# Fitting a helical minibinder to the loops and strands of a cupin domain

This site asks a binder to satisfy several kinds of chemistry at once. A proline-rich loop exposes backbone groups that need hydrogen-bond partners, while neighbouring strands mix aromatic, aliphatic and charged side chains. The target is an (S)-ureidoglycine aminohydrolase cupin domain-containing protein from Micrococcaceae, and the binder has 93 residues. All structures and binding outcomes here are computed, not measured.

Target sequence: MSAVATTIGAARWPMPNPVSPERVISGQPATSTLVLNDCVRAQSGLWKVSPGEFTTKLTGYQEFIHIVEGQGKLVRDDGETIILQPGVVVSLPEGWAGRWLIEATLVKVYTMVRSG

Starting binder: LYRQLLQVLEQMAREGLISAAFYRQFRRNLLEQQRIYQEARGMSRRERRALEREDLRQWIRQIEHQYENQGGGPNPALFKARIRQMRRVLRNN

The two are predicted to dock like this:
Amino acid sequence: MSAVATTIGAARWPMPNPVSPERVISGQPATSTLVLNDCVRAQSGLWKVSPGEFTTKLTGYQEFIHIVEGQGKLVRDDGETIILQPGVVVSLPEGWAGRWLIEATLVKVYTMVRSG
Amino acid sequence: LYRQLLQVLEQMAREGLISAAFYRQFRRNLLEQQRIYQEARGMSRRERRALEREDLRQWIRQIEHQYENQGGGPNPALFKARIRQMRRVLRNN
């Protein structure tokens, strides 16, 4: 049972998957997720997304996010805006709903903590 | 291996667990991954199989991640069962 380590530059990013059309507001965003830890209560890893605007909703989990590359915004359905840039840390509670607005290809380190 | 994983993914779409667009996107990615490894050169048979299997594990994990990021869907217990089925397919091949 070995530690897992990588850098953003050395990561073996999976092939990007376009965001499903029903979630896309503008652009052609595509995501790639490299899962580094996956257990019953939590999943953590790296997520990369190309420019575009698309919806997200946290049902059944909360998420802790550290932005390591890119530019953009997280916009809550109720209008609150979080500016995203390298160094930004975000805690999203369960039930948070809103959209990503990605201006420059963005990379986050994330931990999803499942409620159940 | 790939055919069996696609069959499970298609079944998930028919069961309403994932949308048609979700299905088509993951099908496209899986088939492209298969093509990449069919055309791979300059690595040993052991190395290629190890990388190919790791990429398939990540493909399954990305399905789970995207399902959760969109707010889940109907019948989460069945979704989890289909994910376990995919993992069994990978283990058995």

Mutations are always in the binder. Each mutant is made from the best design so far and compared with it.

## Helix 3 and its neighbours

For mutant Q25S/N69E, predicted affinity is sharply up. At the end of binder helix 3, Glu69 keeps the backbone hydrogen bonds that Asn69 makes to target Thr56 and Lys57. It gives up a bond to target Tyr61 but gains a salt bridge to Arg23 and a hydrogen bond to Trp47. In helix 2, Ser25 trades packing against target Pro18 for a hydrogen bond to Asn17. The charge pair plausibly helps, though this mutant cannot separate the mutations. Both are carried forward.

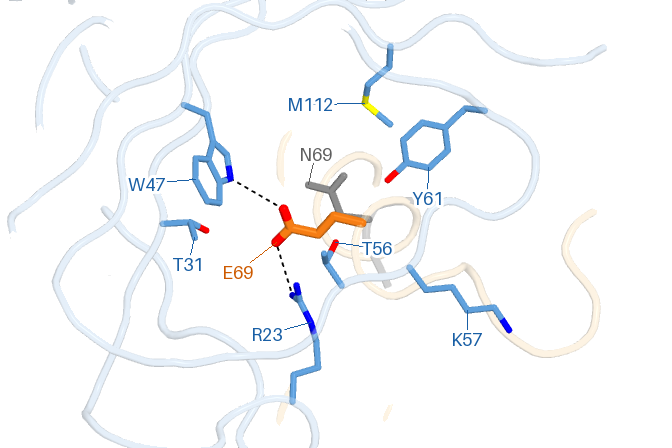
N69E, with the old side chain gray, the new one orange and target residues, including Arg23, Trp47 and Lys57, blue. These views use one predicted model apiece and draw its polar contacts as dashes; the text goes by what most predictions agree on, which may be fewer bonds.

The Q62Y mutant, modelled in complex with the target, appears to be a far weaker binder. Midway along helix 3, Gln62 rests against target Pro14 and Thr33 and bonds to the Thr33 backbone. Tyrosine finds new hydrogen bonds to target Asn17, Thr31 and Ser32, but binder Ser19 and Glu69 lose contacts. The ring may fit only by shifting the rest of the interface, and Gln62 stays.

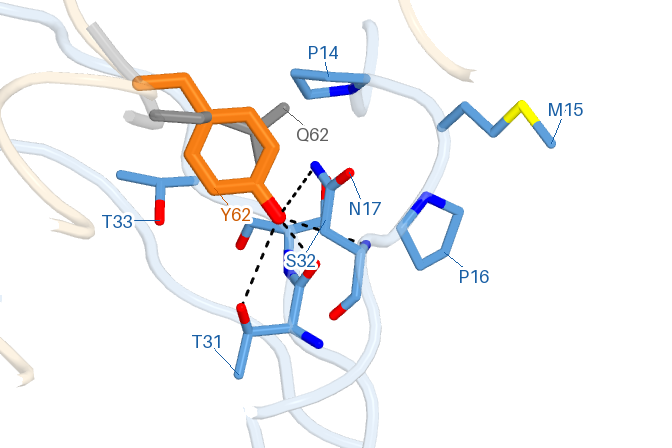
Q62Y beside target Pro14, Asn17, Thr31, Ser32 and Thr33.

The E69Q mutant is predicted to bind the target worse. Glutamine preserves the backbone bonds to target Thr56 and Lys57 but loses the interactions with Arg23 and Trp47. Because the side chains are nearly the same size, this points to the carboxylate as the useful feature of binder Glu69, which is retained.

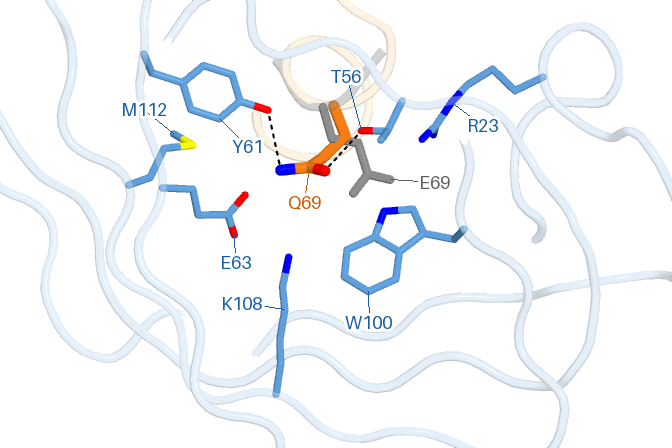
E69Q with target Arg23, Thr56 and Tyr61.

## Helix 2 and the proline-rich loop

With F22D/F26Y introduced, computed affinity rises, and both mutations are kept. Binder Phe22 only grazes target Ser20, whereas Asp22 sits against it and forms a hydrogen bond, despite the like charge of target Glu22 nearby. Binder Tyr26 lies against target Asn17 as phenylalanine does. Elsewhere, binder Gln62 gains a bond to the target Met15 backbone, and binder Gln66 to target Ser20. A better polar fit seems likely, but neither mutation can be credited alone.

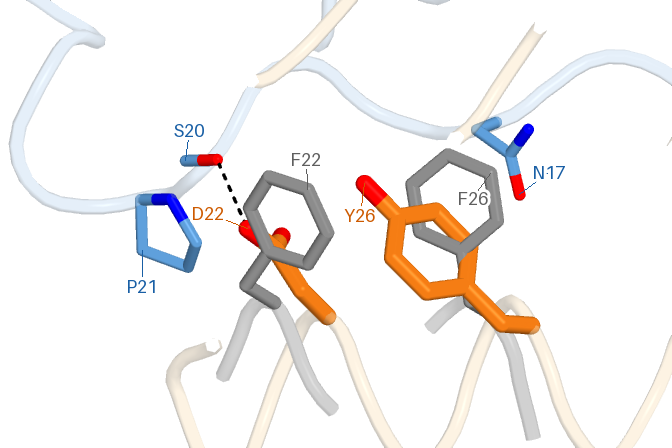
F22D/F26Y near target Asn17, Ser20 and Pro21.

Against the target, Y26T is predicted to perform worse than the best design so far. The short threonine hardly reaches target Asn17, and binder Glu68 and Gly71 lose backbone hydrogen bonds at the other end of the site. A ring probably supplies the reach needed to cover the loop, so Tyr26 remains.

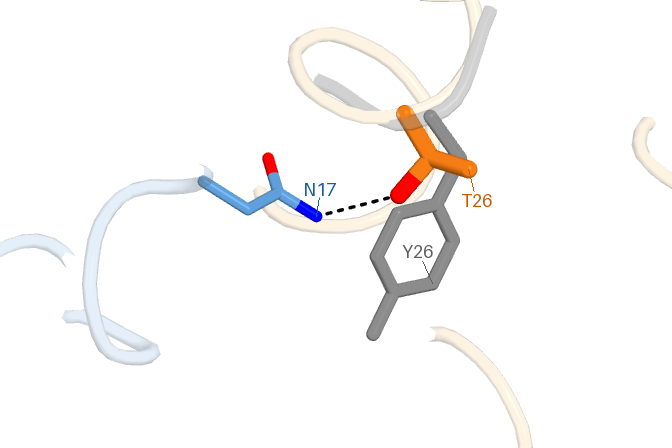
Y26T next to target Asn17.

## Helix 3 and the loop that follows it

For mutant E68F, predicted affinity is flat, and the mutation is not kept. Phenylalanine retains the contact with target Met112 and the backbone bond to Tyr61 while losing the salt bridge to Arg114. Either that bridge contributes little or the nonpolar ring makes up for it.

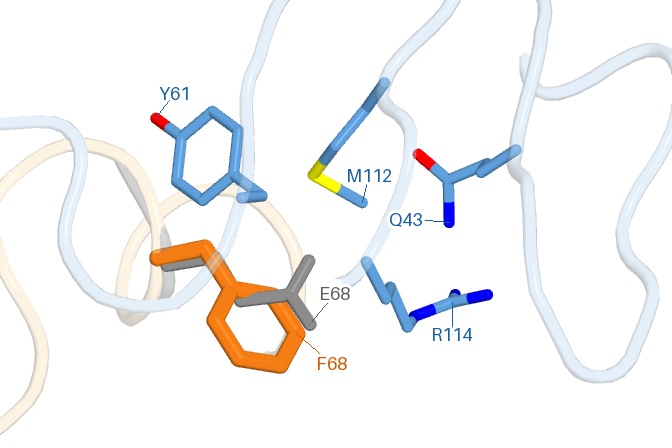
E68F among target Tyr61, Met112 and Arg114.

Modelled with the target, Q62I/G71T looks like a much weaker binder and is set aside. Ile62 still touches target Pro14, but its side chain cannot bond to the Met15 and Thr33 backbone. Binder Thr71 leans on target Lys57 yet loses glycine's backbone bonds to Lys57 and Thr59, perhaps because it restricts the loop's shape. Either mutation could account for the drop.

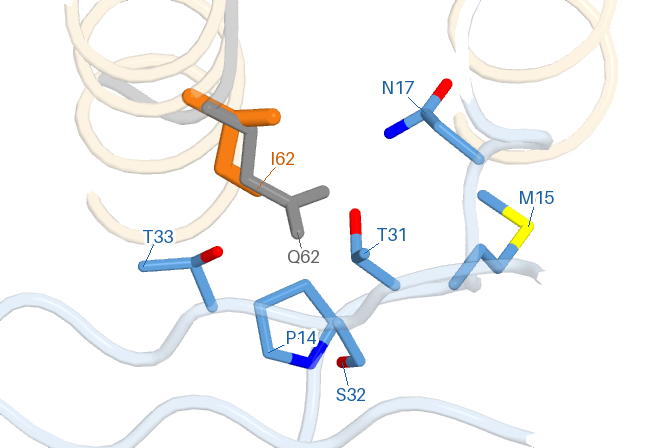
Q62I facing target Pro14, Met15 and Thr33.

## Around target Met15 and Val35

The N29W mutant is expected to bind far worse. Asn29, in binder helix 2, touches target Met15 and hydrogen-bonds to Asn17 and the Pro16 backbone. Tryptophan engages only Met15, through packing and a bond to its backbone, while binder Gln62, Glu68 and Gly71 lose hydrogen bonds. The small amide seems to match this loop better and is retained.

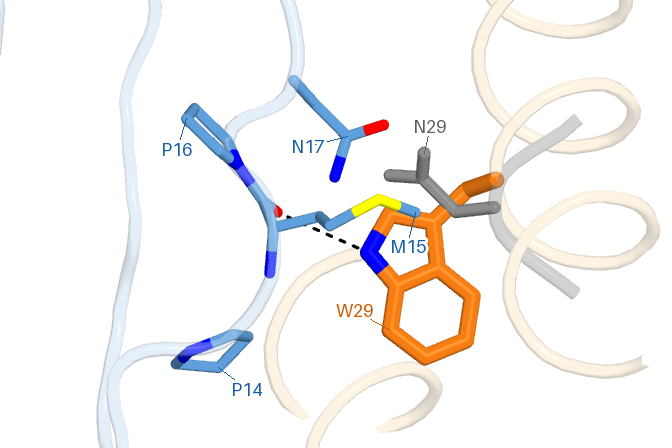
N29W along target Pro14, Met15, Pro16 and Asn17.

With R61N introduced, predicted affinity rises, and this mutant becomes the best design so far. Arginine and asparagine both rest against target Val35 from helix 3, so the contacts do not explain the gain.

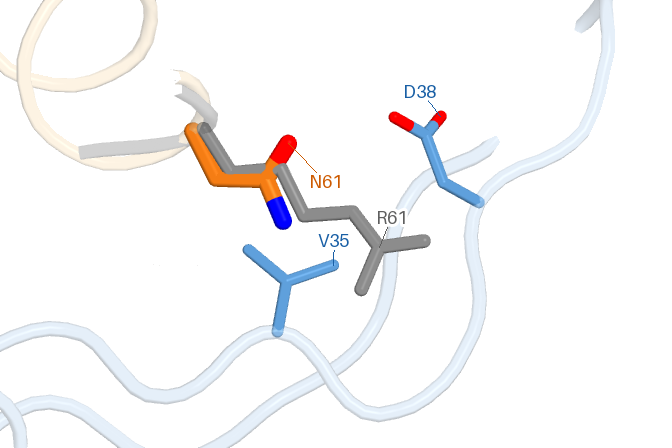
R61N near target Val35 and Asp38.

## Along helix 3

Against the target, Q62V/E69D is predicted to fall short of the best design so far. Val62 keeps the packing with target Pro14 and Thr33 but lacks glutamine's hydrogen bonds. Binder Asp69 still pairs with target Arg23, yet loses Trp47 and the backbone bond to Lys57. Charge without glutamate's length may be insufficient, although the valine could also be responsible.

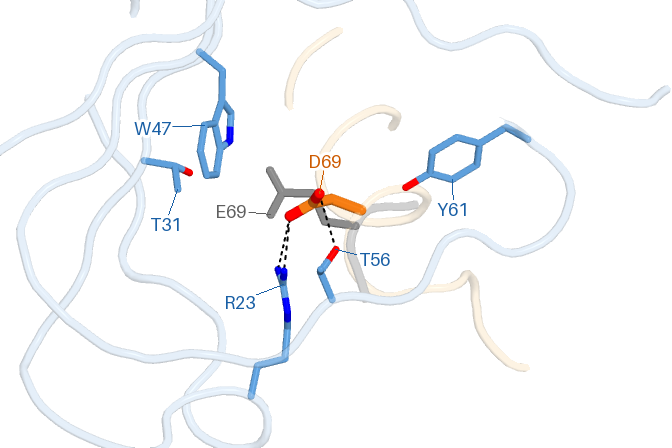
E69D with target Arg23, Trp47 and Thr56.

For mutant L51V/E69G, computed affinity is down, and neither mutation is kept. Binder position 51 only brushes target Arg12 with either side chain. Gly69 bonds through its backbone to target Arg23, Thr56 and Lys57, but the salt bridge and Trp47 contacts vanish. Their loss is the likelier cause, in line with E69Q.

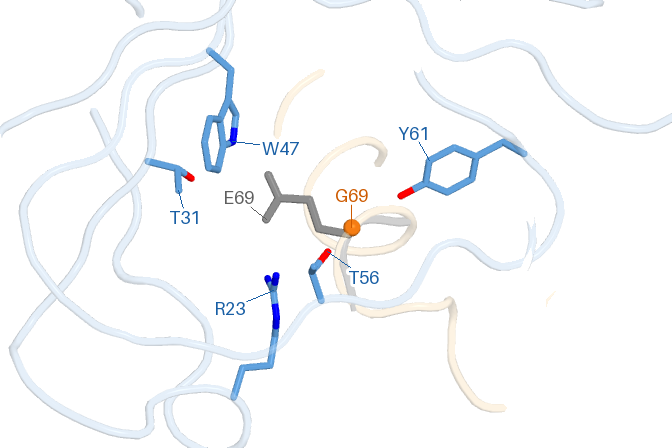
E69G beside target Arg23, Trp47 and Tyr61.

The Q58L mutant, modelled in the complex, seems no different as a binder. Gln58 touches target Pro14, Leu34 and Val35 and bonds to the Val35 backbone, whereas leucine lies against Arg12 and Leu34. New hydrogen bonds from binder Asn29 and His65 may offset the lost one. Gln58 stays.

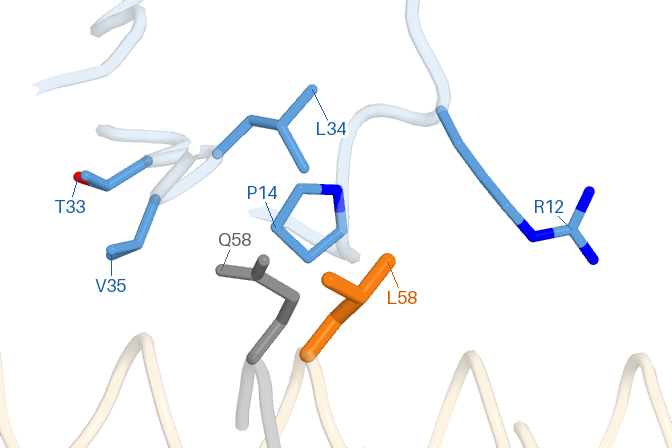
Q58L with target Arg12, Pro14, Leu34 and Val35.

## The strand surface around target Tyr110

The S25N/H65R mutant is predicted to bind about as well and is not adopted. Asn25 exchanges serine's bond to target Asn17 for contact with Pro18. Binder Arg65 keeps histidine's packing against target Thr33 and Tyr110 and adds a salt bridge to Glu63, but also approaches the positive Lys108. Attraction and repulsion may cancel.

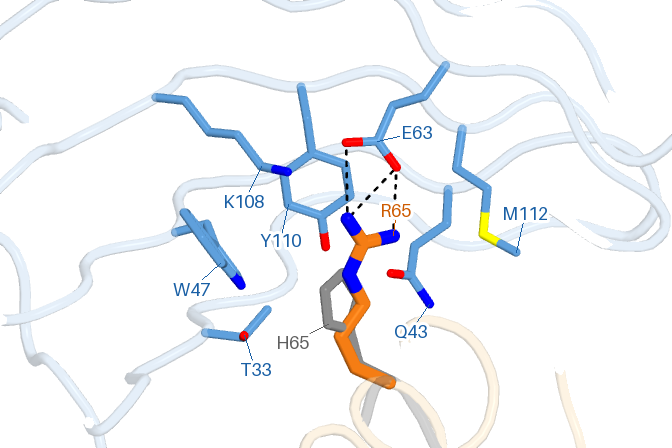
H65R among target Thr33, Glu63, Lys108 and Tyr110.

With N61L/H65Y introduced, modelled affinity holds steady. Leu61 touches target Val35 as asparagine does. Binder Tyr65 extends its packing to target Trp47 and Met112 and hydrogen-bonds to Glu63 and Lys108. These added contacts bring no net gain, possibly because burying charged groups has a cost or because the leucine offsets them. Neither mutation is carried forward.

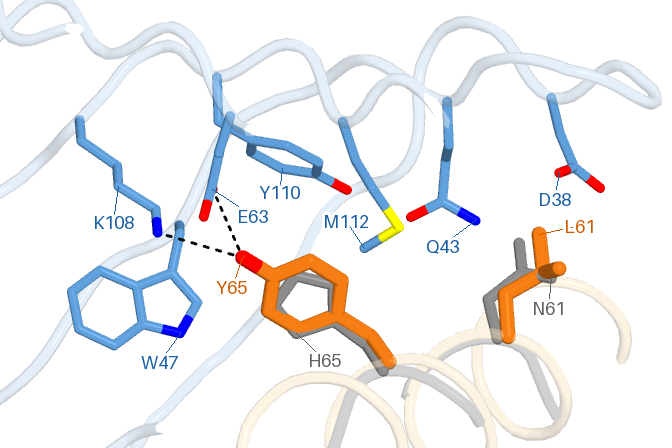
N61L/H65Y with target Trp47, Glu63, Lys108, Tyr110 and Met112.

## Where helices 2 and 3 meet the target loop

Against the target, Y26N/Q62S is expected to perform worse than the best design so far. Both side chains shrink, leaving Asn26 scarcely in touch with target Asn17, and binder Ser62 almost clear of target Pro14 and Thr33, without glutamine's hydrogen bonds. Lost reach is a plausible cause at either position.

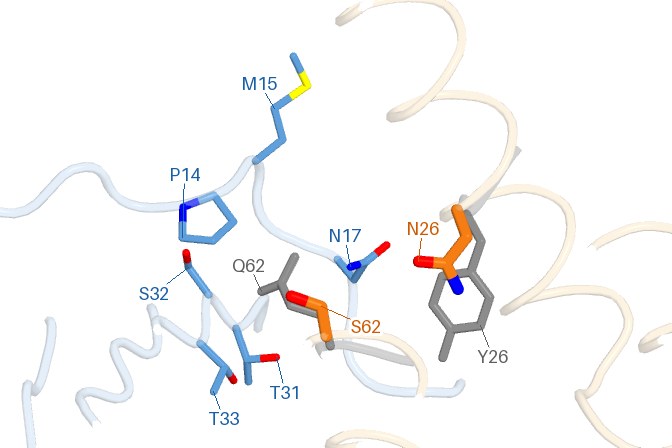
Y26N/Q62S near target Pro14, Met15, Asn17 and Thr33.

For mutant Y26F/Q66K, predicted affinity is level, so the design is unchanged. Phe26 covers target Asn17 as tyrosine does, suggesting that the ring matters more than its hydroxyl. Binder Lys66 replaces glutamine's bond to target Ser20 with one to the Pro18 backbone, apparently an even exchange.

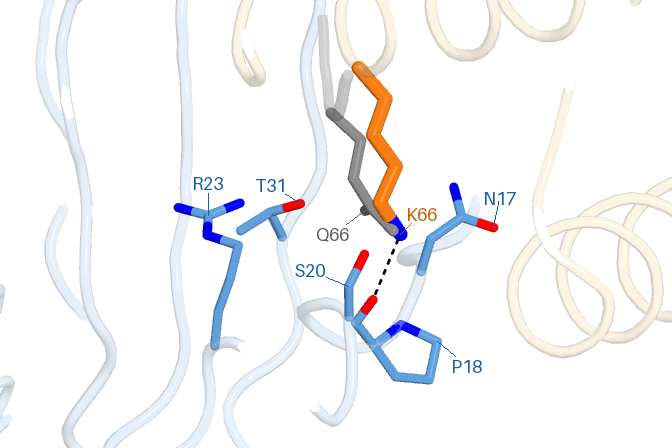
Q66K beside target Asn17, Pro18 and Ser20.

## The end of helix 3, and helix 4

In the modelled complex, E68Y/M86L appears to bind much as before and is not kept. Tyr68 preserves the contact with target Met112 and the backbone bond to Tyr61, and adds packing against that tyrosine. Binder position 86, in helix 4, has no lasting target contact with either residue. As with E68F, position 68 seems to accept a ring without benefiting.

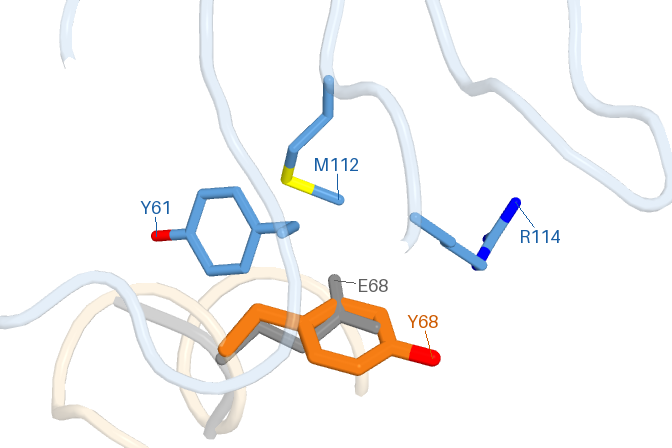
E68Y with target Tyr61, Met112 and Arg114.

The E68L/E69P mutant is predicted to bind worse. Leu68 lies against target Tyr61 and Met112 but lacks the backbone bond to Tyr61. Binder Pro69 merely touches target Arg23, losing the salt bridge, the Trp47 contacts and the backbone bonds to Thr56 and Lys57. Proline may also distort the helix end, since binder Gly71 loses its bond to target Lys57, though the mutations are not tested separately. Both are dropped.

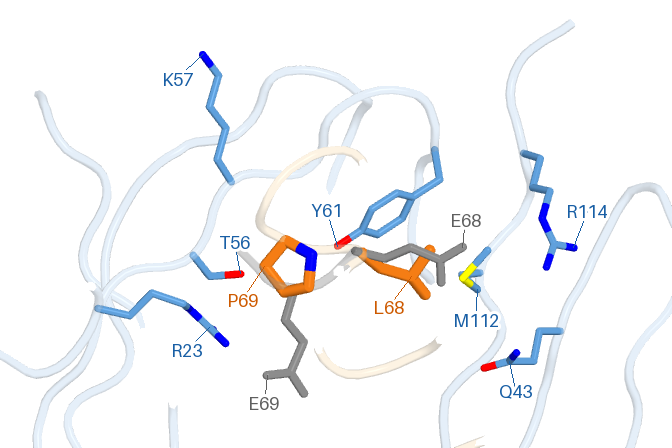
E68L/E69P among target Arg23, Thr56, Lys57, Tyr61 and Met112.

## The whole interface

The best design overall carries F22D/Q25S/F26Y/R61N/N69E. It is predicted to bind far better than the start, and its interface is modelled with confidence.

Final binder: LYRQLLQVLEQMAREGLISAADYRSYRRNLLEQQRIYQEARGMSRRERRALEREDLRQWINQIEHQYEEQGGGPNPALFKARIRQMRRVLRNN

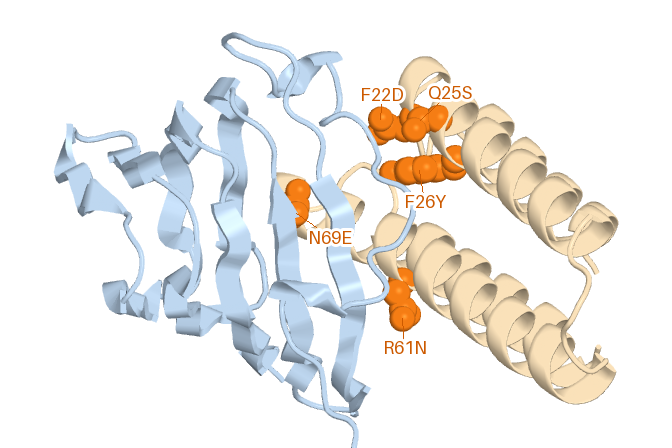
The final complex, with the target pale blue, the binder pale orange and side chains that differ from the start as orange spheres.

The predictions favor polar side chains of matching length at the main anchors. Binder Glu69 reaches both target Arg23 and Trp47, while the amides of binder Asn29 and Gln62 bond to exposed target backbone. An aromatic ring is preferred at binder position 26, against target Asn17, and asparagine is preferred to arginine at 61. Binder Asp22, Ser25 and Gly71 add hydrogen bonds, although their individual worth is untested. Binder positions 58 and 68 tolerate the nonpolar or aromatic replacements Q58L and E68F, and 65 and 66 also appear tolerant in paired mutants.

The predictions disfavor bulky rings at binder positions 29 and 62, short side chains at 26, and designs that give up the amide at 62 or the charge and reach of glutamate at 69. Added contacts seem to count for little when they disturb these anchors.